Designing an antibody Fv against an ascorbate-specific PTS system EIIA component from Bacillota

Target: MLEELVNTEDIELGLQTNDWEDAIRKSSRRLLEKGAIEQRYVESMIDVVKETGPYFVLGNHIALAHTRPENGATKLGMSFTTLNPPIEFGSENFDPIKLIITFSATDSKAHLLVMSELASILSDEEILEELFRSKTEEAFLSTLINALDE

Starting Fv (VH and VL, each numbered sequentially): VH: QVQLVQSGAEVKKPGSSVKVSCKASGGNFRNYTDGWVRQAPGQGLEWVGSVASDDGTANYARKFQGRVTITADKSSNIAYMELTSLRFEDTAVYYCARSNPLFAEYPDDNIHLLFDVWGQGTTVTVSS VL: QSALTQPPSASGSPGQSVTISCTGTYNDVEWVDRVSWYQQHAGKVPKLMIFEADIRPSGVPDRFSGSKSGNTASLTVSGLQAEDEADYYCSSYSSSNGVLVFGGGTKLTVL

Predicted structure:
Amino acid sequence: MLEELVNTEDIELGLQTNDWEDAIRKSSRRLLEKGAIEQRYVESMIDVVKETGPYFVLGNHIALAHTRPENGATKLGMSFTTLNPPIEFGSENFDPIKLIITFSATDSKAHLLVMSELASILSDEEILEELFRSKTEEAFLSTLINALDE
Amino acid sequence: QVQLVQSGAEVKKPGSSVKVSCKASGGNFRNYTDGWVRQAPGQGLEWVGSVASDDGTANYARKFQGRVTITADKSSNIAYMELTSLRFEDTAVYYCARSNPLFAEYPDDNIHLLFDVWGQGTTVTVSS
Amino acid sequence: QSALTQPPSASGSPGQSVTISCTGTYNDVEWVDRVSWYQQHAGKVPKLMIFEADIRPSGVPDRFSGSKSGNTASLTVSGLQAEDEADYYCSSYSSSNGVLVFGGGTKLTVL
Repeated sequence: MLEELVNTEDIELGLQTNDWEDAIRKSSRRLLEKGAIEQRYVESMIDVVKETGPYFVLGNHIALAHTRPENGATKLGMSFTTLNPPIEFGSENFDPIKLIITFSATDSKAHLLVMSELASILSDEEILEELFRSKTEEAFLSTLINALDE
Repeated sequence: QVQLVQSGAEVKKPGSSVKVSCKASGGNFRNYTDGWVRQAPGQGLEWVGSVASDDGTANYARKFQGRVTITADKSSNIAYMELTSLRFEDTAVYYCARSNPLFAEYPDDNIHLLFDVWGQGTTVTVSS
Repeated sequence: QSALTQPPSASGSPGQSVTISCTGTYNDVEWVDRVSWYQQHAGKVPKLMIFEADIRPSGVPDRFSGSKSGNTASLTVSGLQAEDEADYYCSSYSSSNGVLVFGGGTKLTVL
């Protein structure tokens, strides 16, 4: 599923941002442009982080930027954004964040399928290091897709 | 990848208690659910209970209610299962397993306990 | 009675297909949507093979498939291979009751 969902247009490398809020806004641009999320979805993510802290920081310097689908998810979407420099989200043990994965789904089954594929990638430190070092969107995508074939 | 390493084998007398530990390393997901599943010799898998890392909420299978306590220590990344008033029938291999938070997050209040990572098992033998 | 019922054994020859059933005692069809299947080789830890009735995790061969019909979930192993010989368990999770239930297990023998 991930192979069909993401192409090089959904990958942005070396994004410069001012802080975590700016990082969320800029990394959400791809899904906004595709119509997969509405602006209120972006605001919801920011509001929840302000209220409860960085709930979507997963570990290994990765954030999975998403919120509840009723807050403005309109279809399945995913994008990958690497940050240069990495940004602190206020997570004591997992800062700074090097990669934001922005995600939306309106269907629980599609959500679970995509998360299952991501889980194998996000737990492998060698794959993550390769993703973090990618210099082109094509190389990033190739690493991602090859990891799924494993 | 997350790895779960459990404490060593235990030999216990009937009426005593056992506390099994499960340490996670790698993959360091923030919010996860740890489950405990046992398997008596020659028998099938049996769920004992689970604990959510975010608020410590535990759920137990009815047959263990009142005898089991499952906890998680977020700071050390160790989960524990304590079973009291041990009986001969409690002789089993006890597995810890982890449900990835990616499976449980925001699917319309449905919680999906999908154990994709398993510890090596801890043999508990209840013998007089 | 809230157990998931599986046949105690199943068998097939290499290259054949084998289907293992998991039947719930509830009159609630939603439990079949949340069925998972685990494979356990002798002396090994269980491995998740199927979840949400028919989703295959990364790394699981495509000869393993899940399906559902009425109050029964099924695991099908096509192109049977010697290494498929194992115990297979279905499970389902009740979010309303906060409990997970395993079926009794099916020993799959490759002849």

All structures and binding effects were computed rather than measured.

Step 1. Binding-wise, the VH p.Phe29Leu + VH p.Ile111Pro + VL p.Pro57Phe variant was predicted to be improved, and it became the template. In CDR-H1, VH Leu29 rested on target Leu58, as phenylalanine had. Neither proline in CDR-H3 nor phenylalanine in CDR-L2 touched the target steadily. VH Leu102 gained target Leu118, while VH Phe103 lost target Met115. No single mutation could be credited.

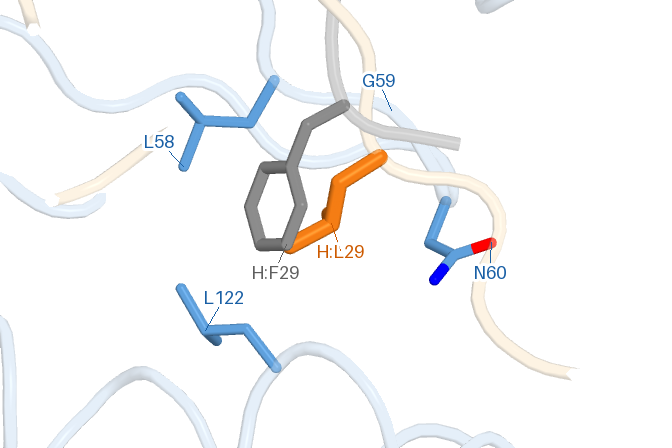
VH p.Phe29Leu near target Leu58, Gly59 and Leu122, with the old side chain gray, the new one orange and target residues blue. Each close-up shows one of several predicted models, with close polar atoms joined by dashes; the discussion ignores those that don't recur across predictions.

Step 2. Checked in silico, VH p.Gly27Glu looked like a wash, so the template stayed. The CDR-H1 glycine had grazed target Ser123. Glutamate lay against target Asn60 but near the like-charged target Glu125, so repulsion may have offset the added contact.

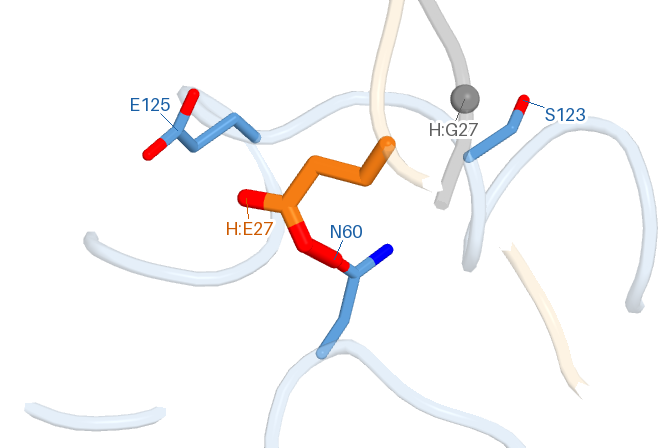
VH p.Gly27Glu with target Asn60, Ser123 and Glu125.

Step 3. VH p.Gly27Pro + VL p.Phe51Tyr probably impaired binding severely, by prediction, and was dropped. The complex could not be modelled reliably. Framework VL Phe51 had leaned on target helix residues Leu112 and Ser116, where an extra hydroxyl might fit poorly; alternatively, proline might have strained CDR-H1.

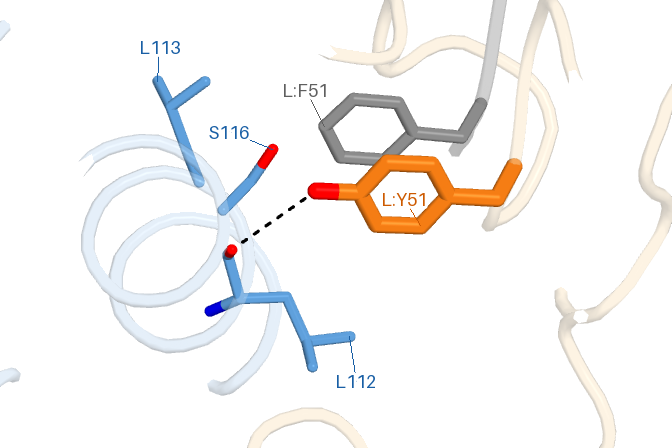
VL p.Phe51Tyr with target Leu112, Leu113 and Ser116.

Step 4. The interface after VH p.Glu105Val + VH p.Tyr106Val was modelled as plausibly as stable as before, and the template stood. In CDR-H3, VH Val105 added target Leu64 and His66 to glutamate's His111 contact. VH Val106 exchanged tyrosine's hold on target His66, Thr67 and Arg68 for His111 and Leu112, and VH Asp108 lost its salt bridge to target Arg68. Gains and losses apparently balanced.

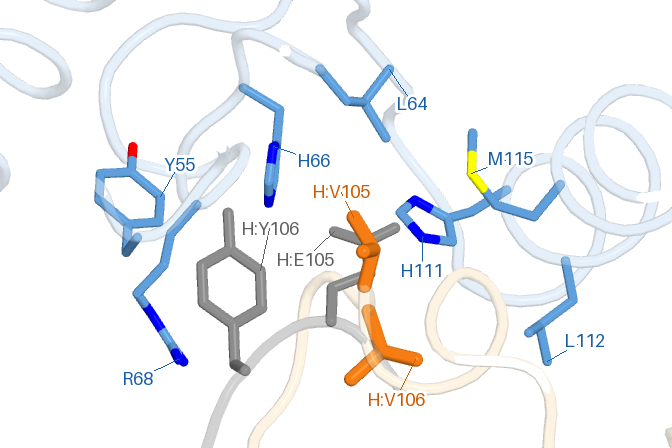
VH p.Glu105Val + VH p.Tyr106Val with target Leu64, His66, Arg68, His111 and Leu112.

Step 5. Binding-wise, the VH p.Glu105Leu variant was computed to be improved, and it became the template. Glutamate had touched only target His111. Leucine nestled against target Ser108, His111 and Leu112 and made a backbone hydrogen bond to target His66, while VH Tyr106 gained a hydrogen bond to target His111. This partly nonpolar helix surface seemed to suit a hydrocarbon better than a carboxylate, which is costly to strip of water.

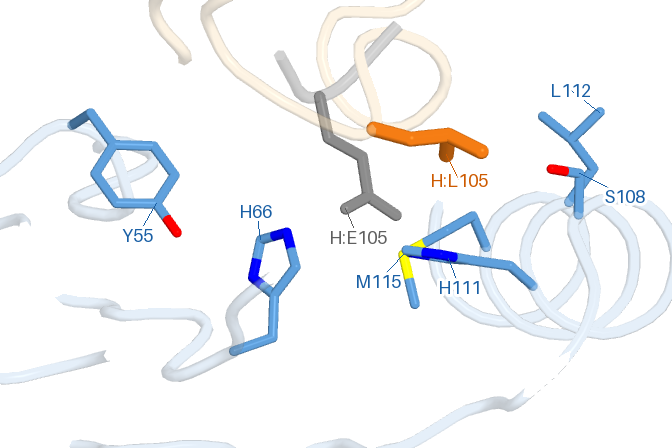
VH p.Glu105Leu with target His66, Ser108, His111 and Leu112.

Step 6. Checked in silico, VH p.Leu29His + VH p.Arg30Met looked like a wash and was not kept. Histidine only brushed the target, whereas leucine had sat on target Leu58 and Gly59. Methionine retained target Leu58 but lost arginine's hydrogen bonds and its contacts with target Val57 and Phe94. VH Asn31 perhaps compensated by taking over the backbone bond to target Leu58 and reaching target Phe94.

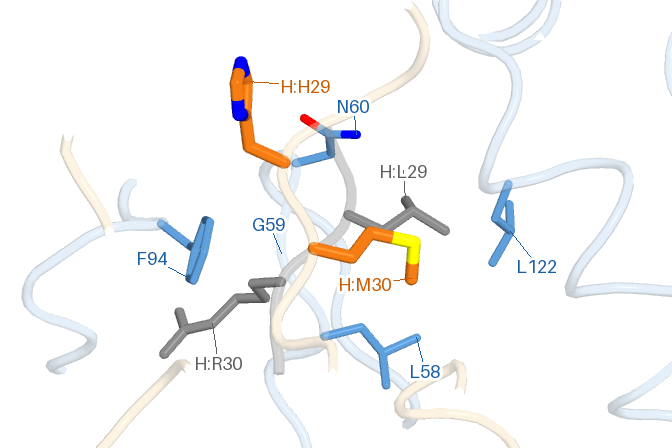
VH p.Leu29His + VH p.Arg30Met with target Leu58, Gly59 and Phe94, the old binder laid onto the new pose.

Step 7. VH p.Leu29Lys + VH p.Tyr106Arg + VH p.Leu114Glu probably weakened predicted binding greatly, and was discarded. No dependable pose emerged. Charges replaced two leucines beside target Leu58 and Leu112, and arginine replaced a tyrosine lying on target Arg68. Burial of charge or repulsion could have been responsible.

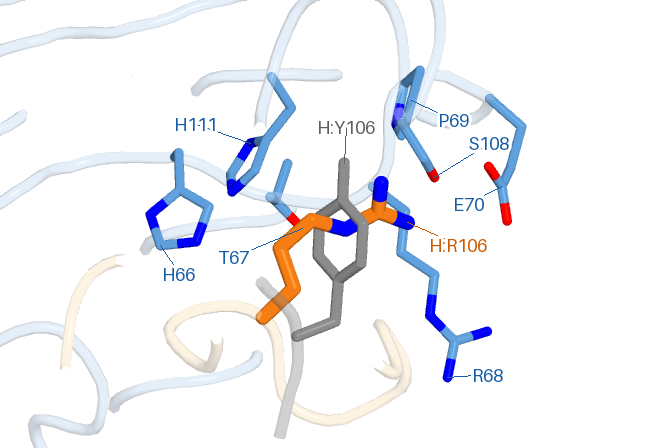
VH p.Tyr106Arg with target His66, Thr67, Arg68, Pro69 and His111.

Step 8. The interface after VH p.Asn28His + VH p.Asn31Gly was predicted to be plausibly more stable, and this became the template. VH Asn28 had hydrogen-bonded to target Asn60, and VH Asn31 to the backbone of target Tyr55. Histidine merely skimmed the target, and glycine made no lasting contact. These CDR-H1 contacts did not explain the gain.

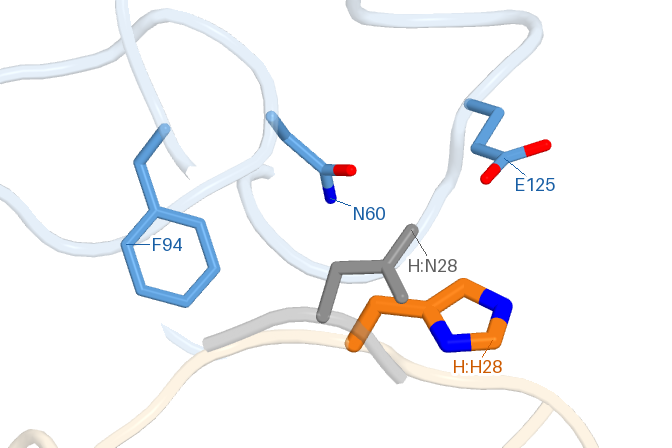
VH p.Asn28His with target Asn60, Phe94 and Glu125.

Step 9. Binding-wise, the VL p.Ser94Asp + VL p.Ser95Pro variant was predicted to be essentially unchanged, and the template remained. Neither CDR-L3 position engaged the target before or after, which likely explained the tolerance.

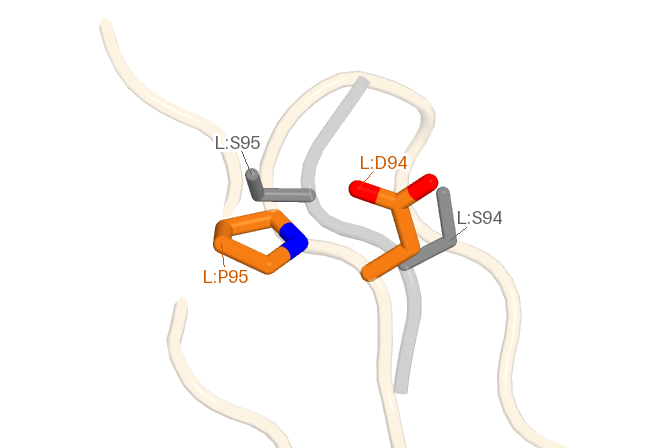
VL p.Ser94Asp + VL p.Ser95Pro, with no target residue close enough to draw.

Step 10. Checked in silico, VH p.Ser53Leu + VH p.Leu114Ile + VL p.Asp33Asn looked like a major downgrade and was set aside. Of these positions in CDR-H2, CDR-H3 and CDR-L1, only VH Leu114 had even grazed the target, at Leu112; none of the replacements held a contact. VH Leu102 lost target Leu122 and VH Phe103 lost target Leu112, suggesting an indirect disturbance of CDR-H3.

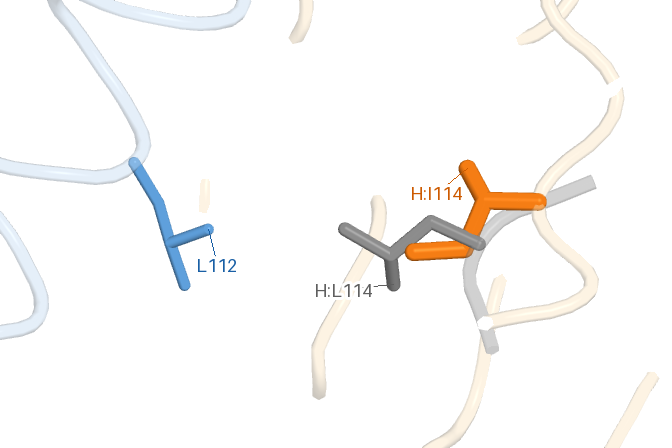
VH p.Leu114Ile with target Leu112.

Step 11. VH p.Leu105Phe + VL p.Glu52Asp probably impaired binding, according to the prediction, and was not adopted. Phenylalanine left leucine's site on target Ser108 and Leu112 for target Leu58, Leu64 and His66. In CDR-L2, aspartate kept target Leu112 and added a salt bridge to target Lys109. However, VH Leu102, Phe103 and Tyr106 lost target Leu122, Leu112 and Thr67, respectively. The bulkier ring may have unsettled its neighbours, though it was not tested alone.

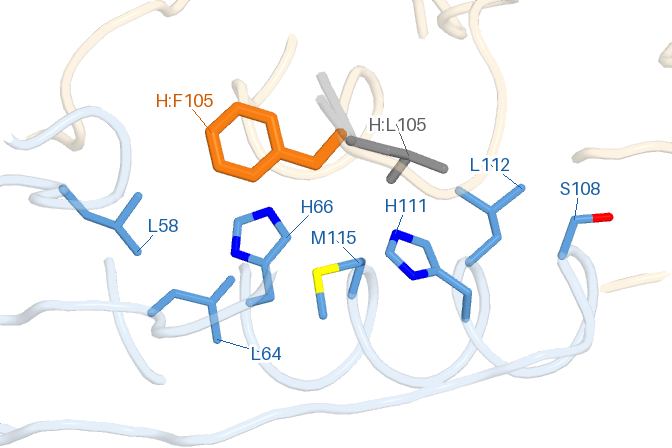
VH p.Leu105Phe with target Leu58, Leu64, His66, Ser108 and Leu112.

Step 12. The interface after VH p.His28Thr + VH p.Leu29Phe + VH p.Tyr106Phe was modelled as plausibly far less stable, so the template stood. Threonine remained peripheral, and VH Phe29 kept target Leu58 and Leu122 but lost Gly59. Lacking the hydroxyl, VH Phe106 lost target Pro69 and His111, including the hydrogen bond. VH Leu105 also left target Ser108 and Leu112, hinting that the tyrosine had helped seat it.

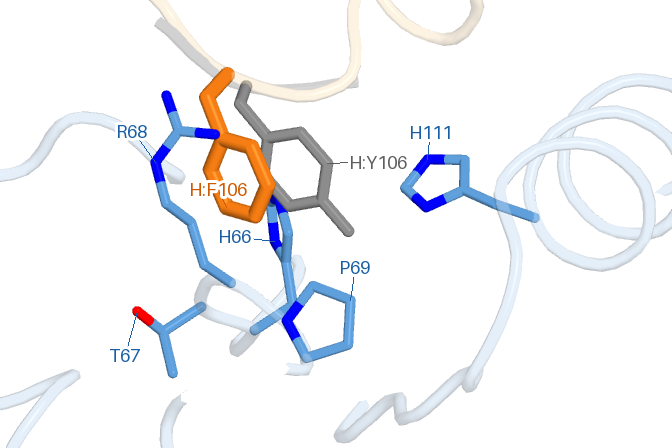
VH p.Tyr106Phe with target His66, Thr67, Arg68, Pro69 and His111.

Step 13. Binding-wise, the VH p.Tyr106Leu + VH p.Asp109Val + VH p.His112Phe variant was predicted to be heavily impaired and was dropped. The pose shifted. VH Leu106 abandoned the target's His66–Pro69 loop for its helix, VH Val109 traded a salt bridge with target Arg68 for contact with target Leu112, and VH Phe112 lost histidine's contact with that leucine. Added hydrophobicity apparently could not replace the polar anchors.

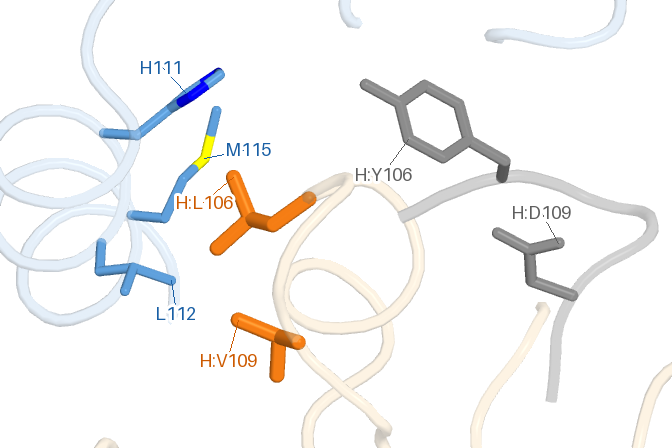
VH p.Tyr106Leu + VH p.Asp109Val with target His111, Leu112 and Met115, the old binder laid onto the new pose.

Step 14. Checked in silico, VH p.Phe103Ser looked like a steep downgrade and was not kept. The ring had covered target Leu112 and Ser116; serine reached only the leucine. VH Leu102 also lost target Leu118 and Leu122. A large nonpolar side chain here seemed to brace CDR-H3 against the helix.

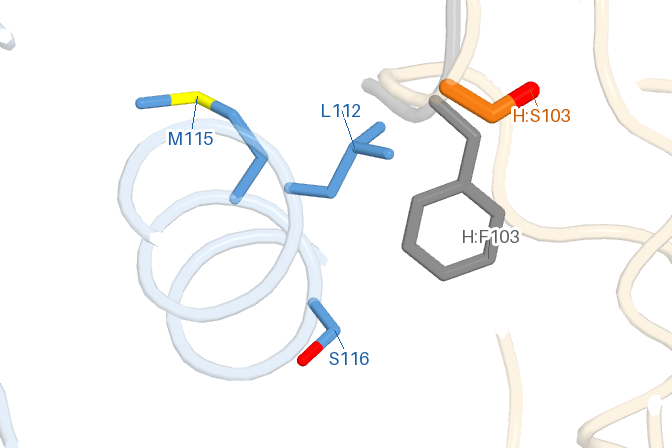
VH p.Phe103Ser with target Leu112, Met115 and Ser116.

Step 15. VH p.Phe103Met + VL p.Phe51Asn + VL p.Ile55Lys probably cut predicted binding sharply, and was discarded. No trustworthy pose was obtained. Both rings on target Leu112 and Ser116 were gone, and lysine replaced a CDR-L2 isoleucine touching target Lys109 and Leu113. Lost packing and charge repulsion were both possible causes.

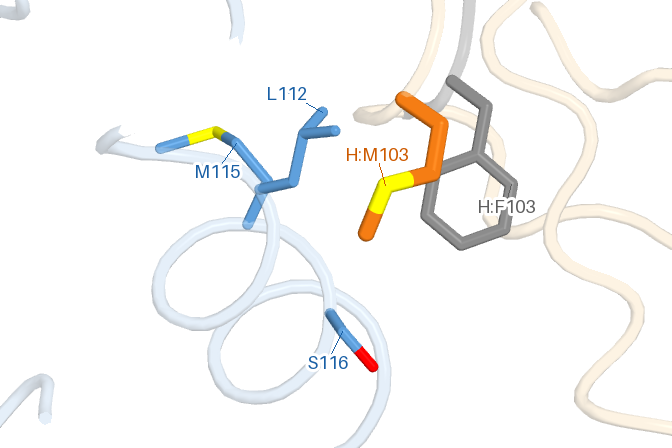
VH p.Phe103Met with target Leu112, Met115 and Ser116.

The best design came from step 8 and carried VH p.Asn28His + VH p.Phe29Leu + VH p.Asn31Gly + VH p.Glu105Leu + VH p.Ile111Pro + VL p.Pro57Phe. It was predicted to bind far better than the starting Fv, with moderate confidence in its interface.

Final Fv: VH: QVQLVQSGAEVKKPGSSVKVSCKASGGHLRGYTDGWVRQAPGQGLEWVGSVASDDGTANYARKFQGRVTITADKSSNIAYMELTSLRFEDTAVYYCARSNPLFALYPDDNPHLLFDVWGQGTTVTVSS VL: QSALTQPPSASGSPGQSVTISCTGTYNDVEWVDRVSWYQQHAGKVPKLMIFEADIRFSGVPDRFSGSKSGNTASLTVSGLQAEDEADYYCSSYSSSNGVLVFGGGTKLTVL

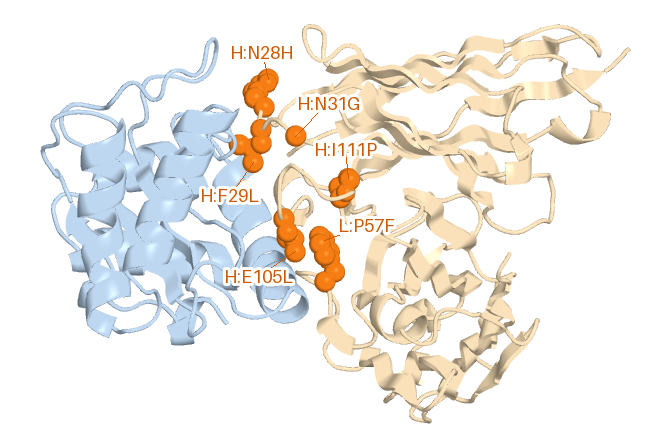
The final complex, with the target pale blue, the binder pale orange and side chains differing from the start as orange spheres.

The predictions favored nonpolar cover along the target's helical surface from Ser108 to Leu122. Single mutations supported leucine over glutamate at VH 105 and phenylalanine over serine at VH 103. VH Leu102, VL Phe51 and VL Ile55 extended that cover, and VH Leu29 sat on target Leu58.

Polar anchors accompanied this packing: VH Tyr106 lay along the target's His66–Pro69 loop and hydrogen-bonded to its His111, VH Asp108 and Asp109 paired with target Arg68, and VL Asp54 with target Lys109. VH Arg30 bonded to the target backbone around Leu58 but proved replaceable in combination.

The predictions argued against a small polar residue at VH 103. Less certainly, since these came in combinations, they disfavored a ring at VH 105, replacing VL Phe51, positive charges near target Arg68 or Lys109, and removing VH Tyr106, which was tolerated only in the double-valine variant.